Researcher: The target is a tetratricopeptide repeat protein from Bacillaceae: MRIVDFKKSISDLSKFIYFDNNDYLREKTSNPLKLKEVIAEAENLLKTNKEDKYFLYGTIGNLYRICGEPQRAINYLNYCLSYASEEGNIRNEIVTLIRLGEALKYDKKHKEALEFFDEALNKCKANKIDAYLDFALQHKGKSLMELGKFVEAEKCFIQAFQLREFKGDPTLIDSTKQALDLVKRLKNQ

The starting design is a 67-residue minibinder: SRSELIFALFQILSRPPTEDEVKRFVRERMDPDDKAEFEELLREVGGDYDVALRIFYINVNDELWLY

Co-folded model of the target and the binder:
Amino acid sequence: MRIVDFKKSISDLSKFIYFDNNDYLREKTSNPLKLKEVIAEAENLLKTNKEDKYFLYGTIGNLYRICGEPQRAINYLNYCLSYASEEGNIRNEIVTLIRLGEALKYDKKHKEALEFFDEALNKCKANKIDAYLDFALQHKGKSLMELGKFVEAEKCFIQAFQLREFKGDPTLIDSTKQALDLVKRLKNQ
Amino acid sequence: SRSELIFALFQILSRPPTEDEVKRFVRERMDPDDKAEFEELLREVGGDYDVALRIFYINVNDELWLY
Repeated sequence: MRIVDFKKSISDLSKFIYFDNNDYLREKTSNPLKLKEVIAEAENLLKTNKEDKYFLYGTIGNLYRICGEPQRAINYLNYCLSYASEEGNIRNEIVTLIRLGEALKYDKKHKEALEFFDEALNKCKANKIDAYLDFALQHKGKSLMELGKFVEAEKCFIQAFQLREFKGDPTLIDSTKQALDLVKRLKNQ
Repeated sequence: SRSELIFALFQILSRPPTEDEVKRFVRERMDPDDKAEFEELLREVGGDYDVALRIFYINVNDELWLY
């Protein structure tokens, strides 16, 4: 299997992934067997493919998180971070810190997750990389919301919403609007 | 903008596009560097325009899995 054949197989996975409004908008799958088949394809590619290790580790990590195996996700995302750090790729480090924070949250390690989101934010500011600020804020807000810190979570979502409105991406804007609607509902319980 | 390209890719890929739809998209929406990447992908996948565009979307969407 070539990397382009693998990328074809993942291009259609979005139909099996949803945000669970009854579980703090955590991502879940309606077809875990399909996601695990794709993970197995990626694991095979890792045996012989050294050029795409960052992409493969990151993809495996995210799919294990969505499948409800966050401990495995953390293991693969740590490899992903090490690979990005050794290459000196600051953008990939920031993305992987956010992905690690999400996996830690799924593993019920919310305070550690917040540390990773804050590190991602600090790296964005230190390197003047604005492209990931809204993602770090969005996921920090989701961790705070799961902790019951609704006022702090809402502040994060408002900031992410303003950044996403500036980006002009309707999918990202809608994602943050759903988070804002949820945190406001939880505040009023 | 990059966000506009990603959203346009999401829209066109919501259903299988025809070859002519993909050719028009590439001509109208991609800069020269993106066009060169798409043409390389097209060659790698044996001229399948739908597959080439779907892989292009994966390659440029570095926010994949972040939402």

How does it sit?

Modeller: All structures and binding outcomes here are computed, not measured. The binder's fourth helix lies against target Val4, Lys7, Lys8, Ile10, Ser11 and Phe55. Its tail, Asp62 to Tyr67, reaches target residues including Arg99, Tyr132 and Phe135, while its first helix touches target Pro170.

Researcher: Does changing the binder's isoleucine 58 to tyrosine reduce affinity?

Modeller: Yes, predicted affinity falls sharply, so the start remains the running best. Ile58 nestles among target Lys7, Ile10, Ser11 and Phe55, and the variant has no reliable docking. The ring is probably too bulky there.

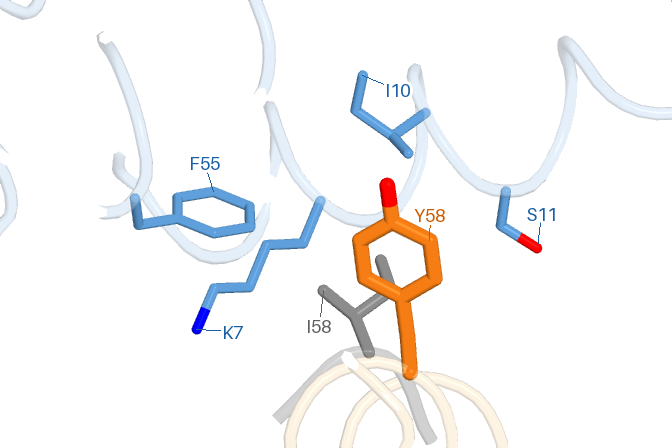
Isoleucine 58 to tyrosine beside target Lys7, Ile10, Ser11 and Phe55, with the old side chain gray, the new orange and target residues blue. Only one of the repeated predictions is pictured each time, with dashes for its possible hydrogen bonds; the text counts only contacts that most of the models share.

Researcher: Can I order leucine 66 to glutamine without worrying about losing binding?

Modeller: No, binding likely drops steeply, so leucine stays. It rests against target Val95, Ile98 and Phe135, and with glutamine the binder's placement becomes uncertain. A polar amide presumably suits that greasy patch poorly.

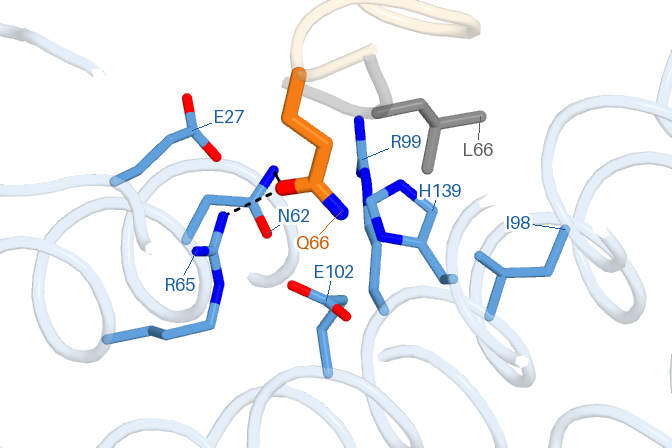
Leucine 66 to glutamine, with target Ile98, Arg99 and His139.

Researcher: Would phenylalanine 10 to arginine be a gain or a loss?

Modeller: A large predicted gain, making it the running best. Phenylalanine only grazes target Thr171, whereas arginine packs against it and forms a salt bridge with target Asp169. That charge pairing seems to outweigh binder Leu66 losing its contact with target Ile98 and its backbone hydrogen bond to His139.

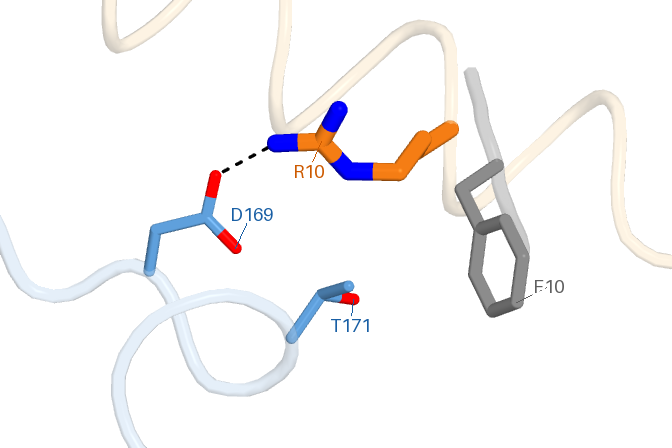
Phenylalanine 10 to arginine, with target Asp169 and Thr171.

Researcher: Would the tyrosine 67 to asparagine variant outcompete the running best?

Modeller: Plausibly not; the predictions are evenly matched, so tyrosine stays. Both touch target Phe19 and bond to Arg164 through the backbone. Asparagine gives up target Thr171 but hydrogen-bonds to Glu27, and binder Leu66 recovers its lost contacts, so the trades may cancel.

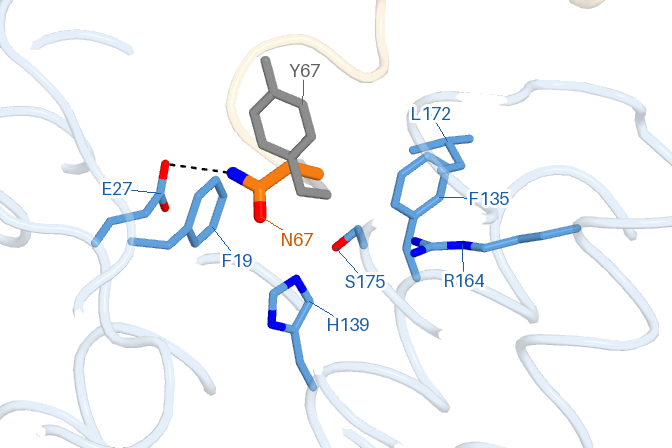
Tyrosine 67 to asparagine, with target Phe19, Glu27 and Arg164.

Researcher: Gain, loss or no change from asparagine 59 to tryptophan?

Modeller: A heavy predicted loss, and it is dropped. Asparagine hydrogen-bonds to target Lys7, while tryptophan merely leans on it. Binder Arg54 also leaves target Ser11. New packing elsewhere apparently cannot make up for the missing bond or the added bulk.

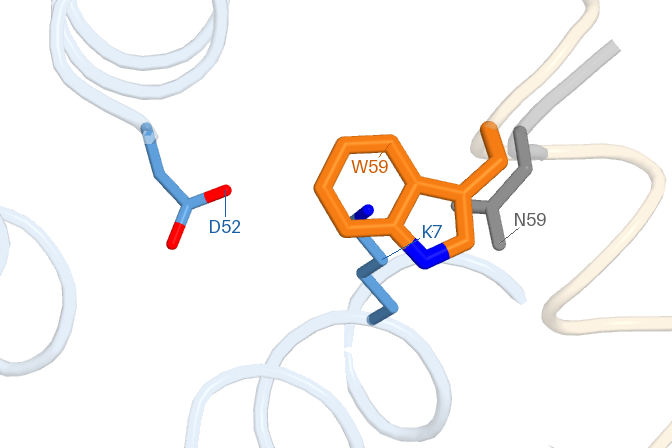
Asparagine 59 to tryptophan, with target Lys7 and Asp52.

Researcher: Does phenylalanine 7 to alanine reduce affinity?

Modeller: No, it raises predicted affinity and joins the running best. Phenylalanine contacts target Asp169 and Pro170; alanine keeps only Asp169. Meanwhile binder Arg10 gains target Leu172, and binder Trp65 gains target Ile10. Removing the ring may let the binder settle closer.

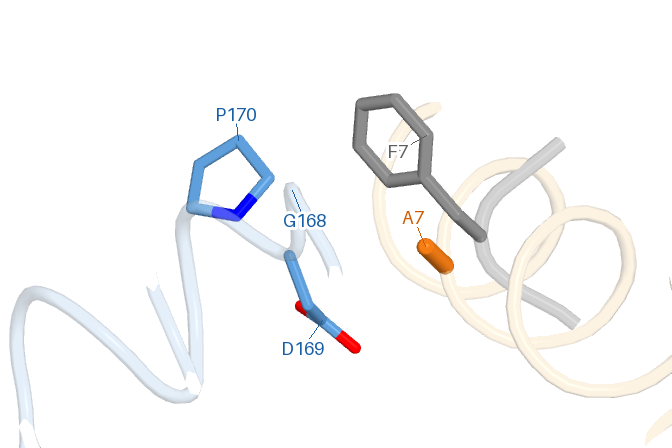
Phenylalanine 7 to alanine, with target Gly168, Asp169 and Pro170.

Researcher: Is leucine 64 to tyrosine safe to order?

Modeller: Yes, binding is expected to hold steady, though without a gain leucine stays. Both hydrogen-bond to target Arg99 through the backbone. The ring adds contact with target Ile10, to no evident benefit.

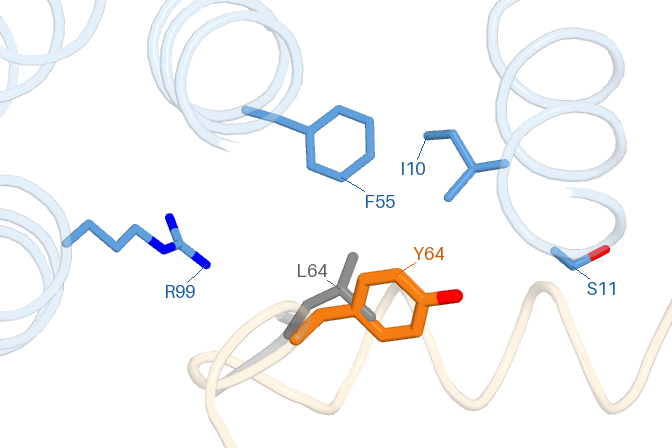
Leucine 64 to tyrosine, with target Ile10, Phe55 and Arg99.

Researcher: Would alanine 7 to glycine plus isoleucine 55 to tyrosine be a gain or a loss?

Modeller: A large predicted loss, so neither is kept. Ala7 touches target Asp169 and Ile55 touches target Val4 and Lys7, but the variant finds no convincing position. Glycine could loosen the first helix, or tyrosine could crowd the fourth; the pair cannot tell us which.

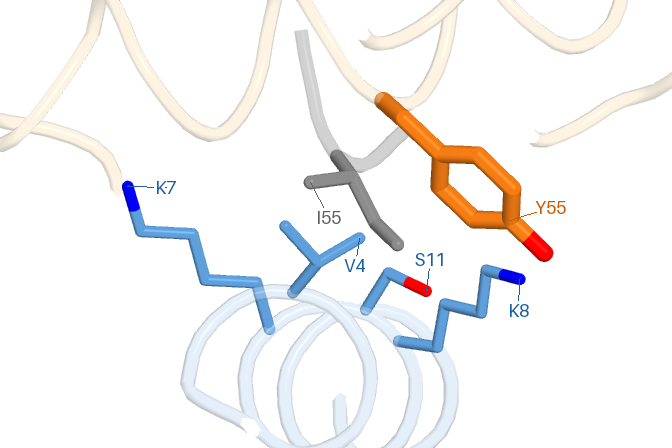
Isoleucine 55 to tyrosine, with target Val4, Lys7, Lys8 and Ser11.

Researcher: Would leucine 64 to aspartate outcompete the running best?

Modeller: Plausibly not; they look level in the model, and leucine remains. The backbone bond to target Arg99 survives, and binder Trp65 and Leu66 pick up contacts. With aliphatic, aromatic and acidic residues faring alike, the backbone seems to be what counts here.

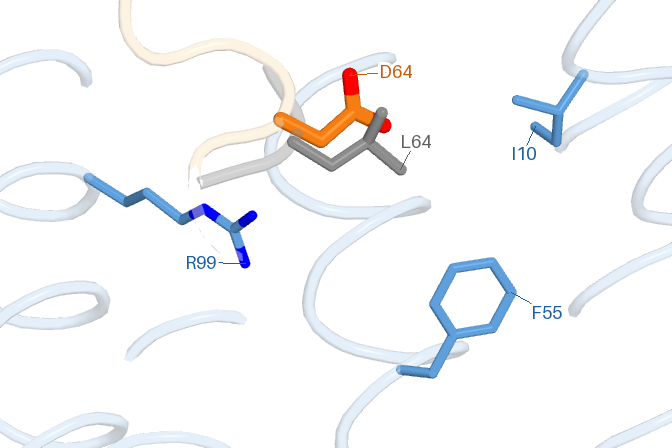
Leucine 64 to aspartate, with target Ile10, Phe55 and Arg99.

Researcher: Gain, loss or no change from aspartate 62 to glutamine with glutamate 63 to methionine?

Modeller: Essentially no predicted change, so both are set aside. Position 62 trades its hydrogen bond and packing with target Tyr132 for a backbone bond to Arg99. Methionine keeps glutamate's contacts with target Tyr132 and Phe135 and adds Val95 and Ile98, but binder Leu66 loses Phe135. The tail seems to rearrange without profit.

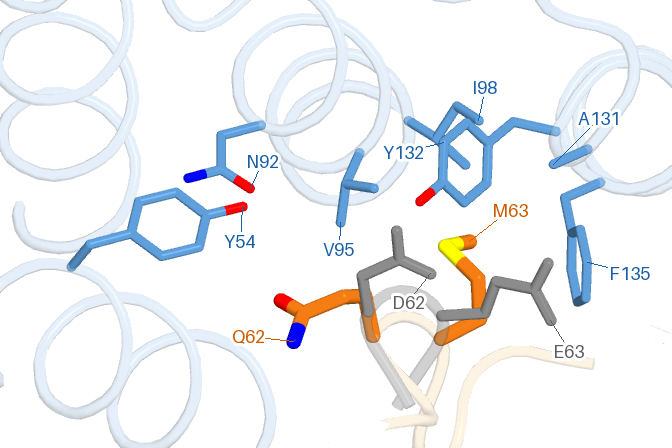
Aspartate 62 to glutamine and glutamate 63 to methionine, with target Val95, Ile98, Tyr132 and Phe135.

Researcher: Does glutamate 63 to tyrosine reduce affinity?

Modeller: No, predicted affinity stays about the same, and the change is not adopted. Tyrosine meets target Tyr132 and Phe135 just as glutamate does, while binder Arg10 slips off target Leu172. An extra ring beside those aromatics appears to offer little.

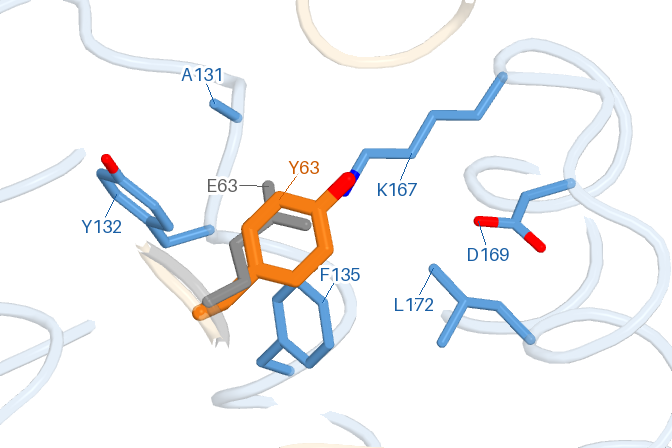
Glutamate 63 to tyrosine, with target Tyr132 and Phe135.

Researcher: Can I order serine 14 to lysine with glutamate 63 to alanine without losing binding?

Modeller: Yes, binding is predicted to improve, and both enter the running best. Neither serine nor lysine holds a lasting target contact, and alanine keeps target Phe135 while losing Tyr132. The contacts don't explain the gain, and neither change can be credited alone.

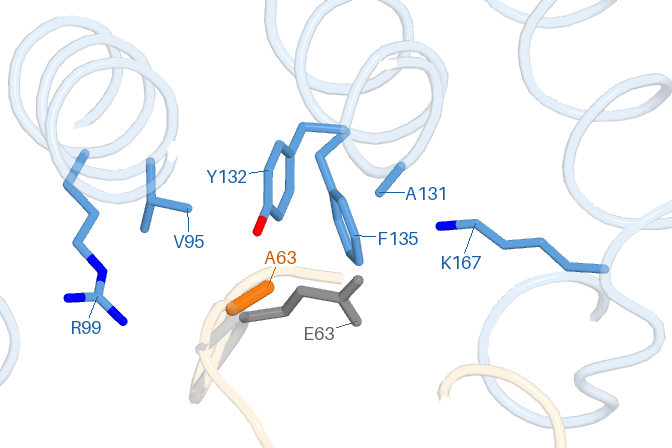
Glutamate 63 to alanine, with target Tyr132 and Phe135.

Researcher: Would isoleucine 55 to glutamate be a gain or a loss?

Modeller: A severe predicted loss, so isoleucine stays. It packs against target Val4 and Lys7, and glutamate leaves no dependable binding arrangement. Despite the lysine's positive charge, this spot seems to need a compact hydrophobic side chain.

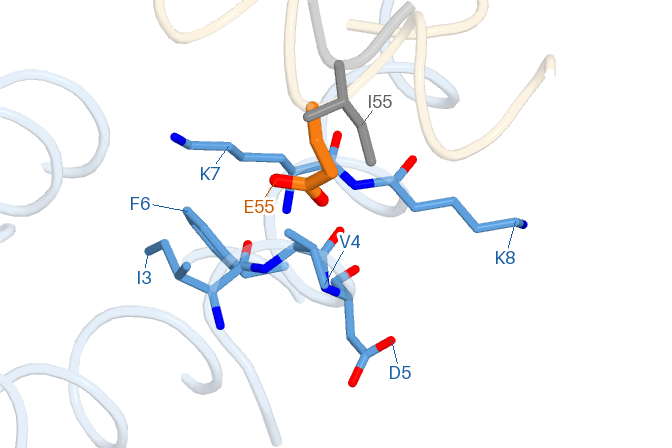
Isoleucine 55 to glutamate, overlaid on the earlier design's pose, with target Val4, Lys7 and Lys8.

Researcher: Would arginine 10 to leucine outcompete the running best?

Modeller: No, it is predicted to lose, and arginine is retained. Leucine still touches target Thr171 but loses Leu172 and the salt bridge to Asp169. As with the original phenylalanine, hydrophobic contact seems a poor substitute for the charge pair.

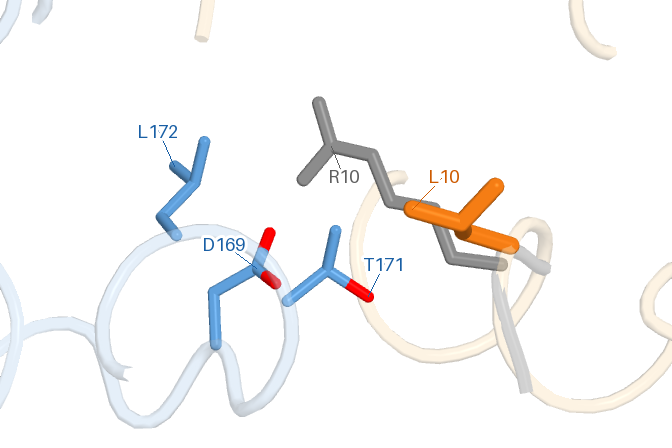
Arginine 10 to leucine, with target Asp169, Thr171 and Leu172.

Researcher: Gain, loss or no change from glutamate 44 to aspartate with asparagine 59 to proline?

Modeller: A large predicted loss, so both are discarded. Glu44's backbone bonds to target Arg2 and Asn59 bonds to target Lys7, but the variant cannot be placed with confidence. Proline may distort the fourth helix as well as removing the amide, though aspartate could contribute.

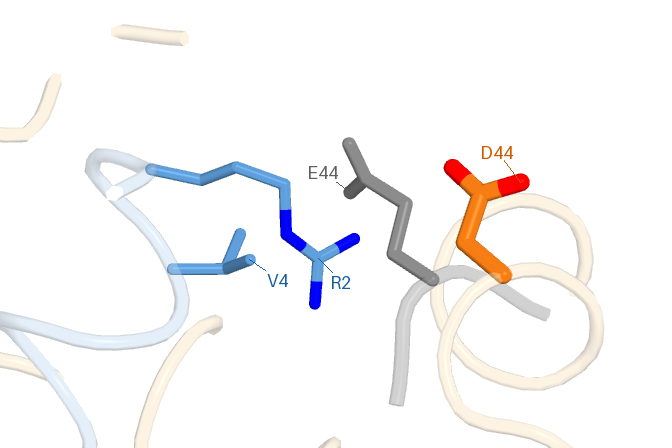
Glutamate 44 to aspartate, overlaid on the earlier design's pose, with target Arg2 and Val4.

Researcher: Does glutamate 44 to glutamine reduce affinity?

Modeller: No, it leaves predicted affinity much as it is, so glutamate stays. Glutamine preserves the backbone bond to target Arg2 and adds contact with Val4. The negative charge looks dispensable.

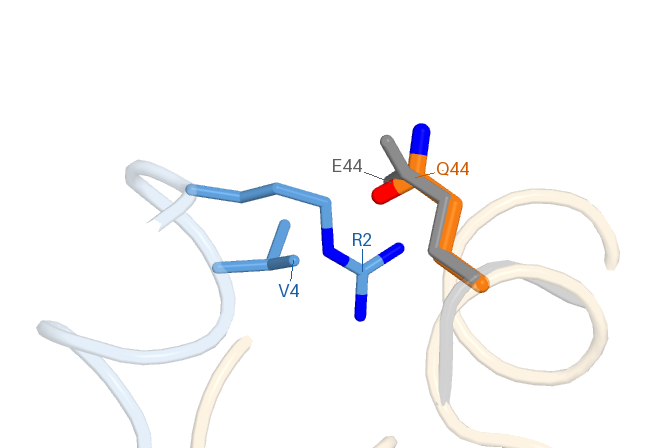
Glutamate 44 to glutamine, with target Arg2 and Val4.

Researcher: Which design is best overall?

Modeller: The one combining phenylalanine 7 to alanine, phenylalanine 10 to arginine, serine 14 to lysine and glutamate 63 to alanine. It is predicted to bind far better than the start, with a confidently modelled interface.

Its sequence is: SRSELIAALRQILKRPPTEDEVKRFVRERMDPDDKAEFEELLREVGGDYDVALRIFYINVNDALWLY

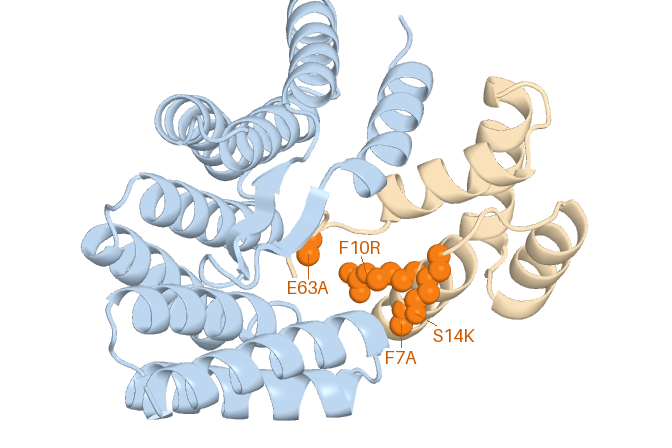
The whole final complex, with the target pale blue, the binder pale orange and side chains that differ from the start as orange spheres.

Researcher: So what does this target want from a binder?

Modeller: The predictions favor arginine at binder position 10, paired with target Asp169, and a small alanine nearby at 7. On the fourth helix, they favor isoleucines at 55 and 58 against the target surface around Val4, Lys7 and Ile10, with Asn59 bonding to target Lys7. In the tail, they favor leucine at 66 against target Ile98 and Phe135. Lys14 and Ala63 are supported only as a pair.

Binder positions 44 and 64 bond through the backbone and, like 67, tolerate some substitution. Avoid large aromatics at 58 and 59, a negative charge at 55, a polar residue at 66 and a purely hydrophobic one at 10. Extra contacts alone are no promise of better predicted binding.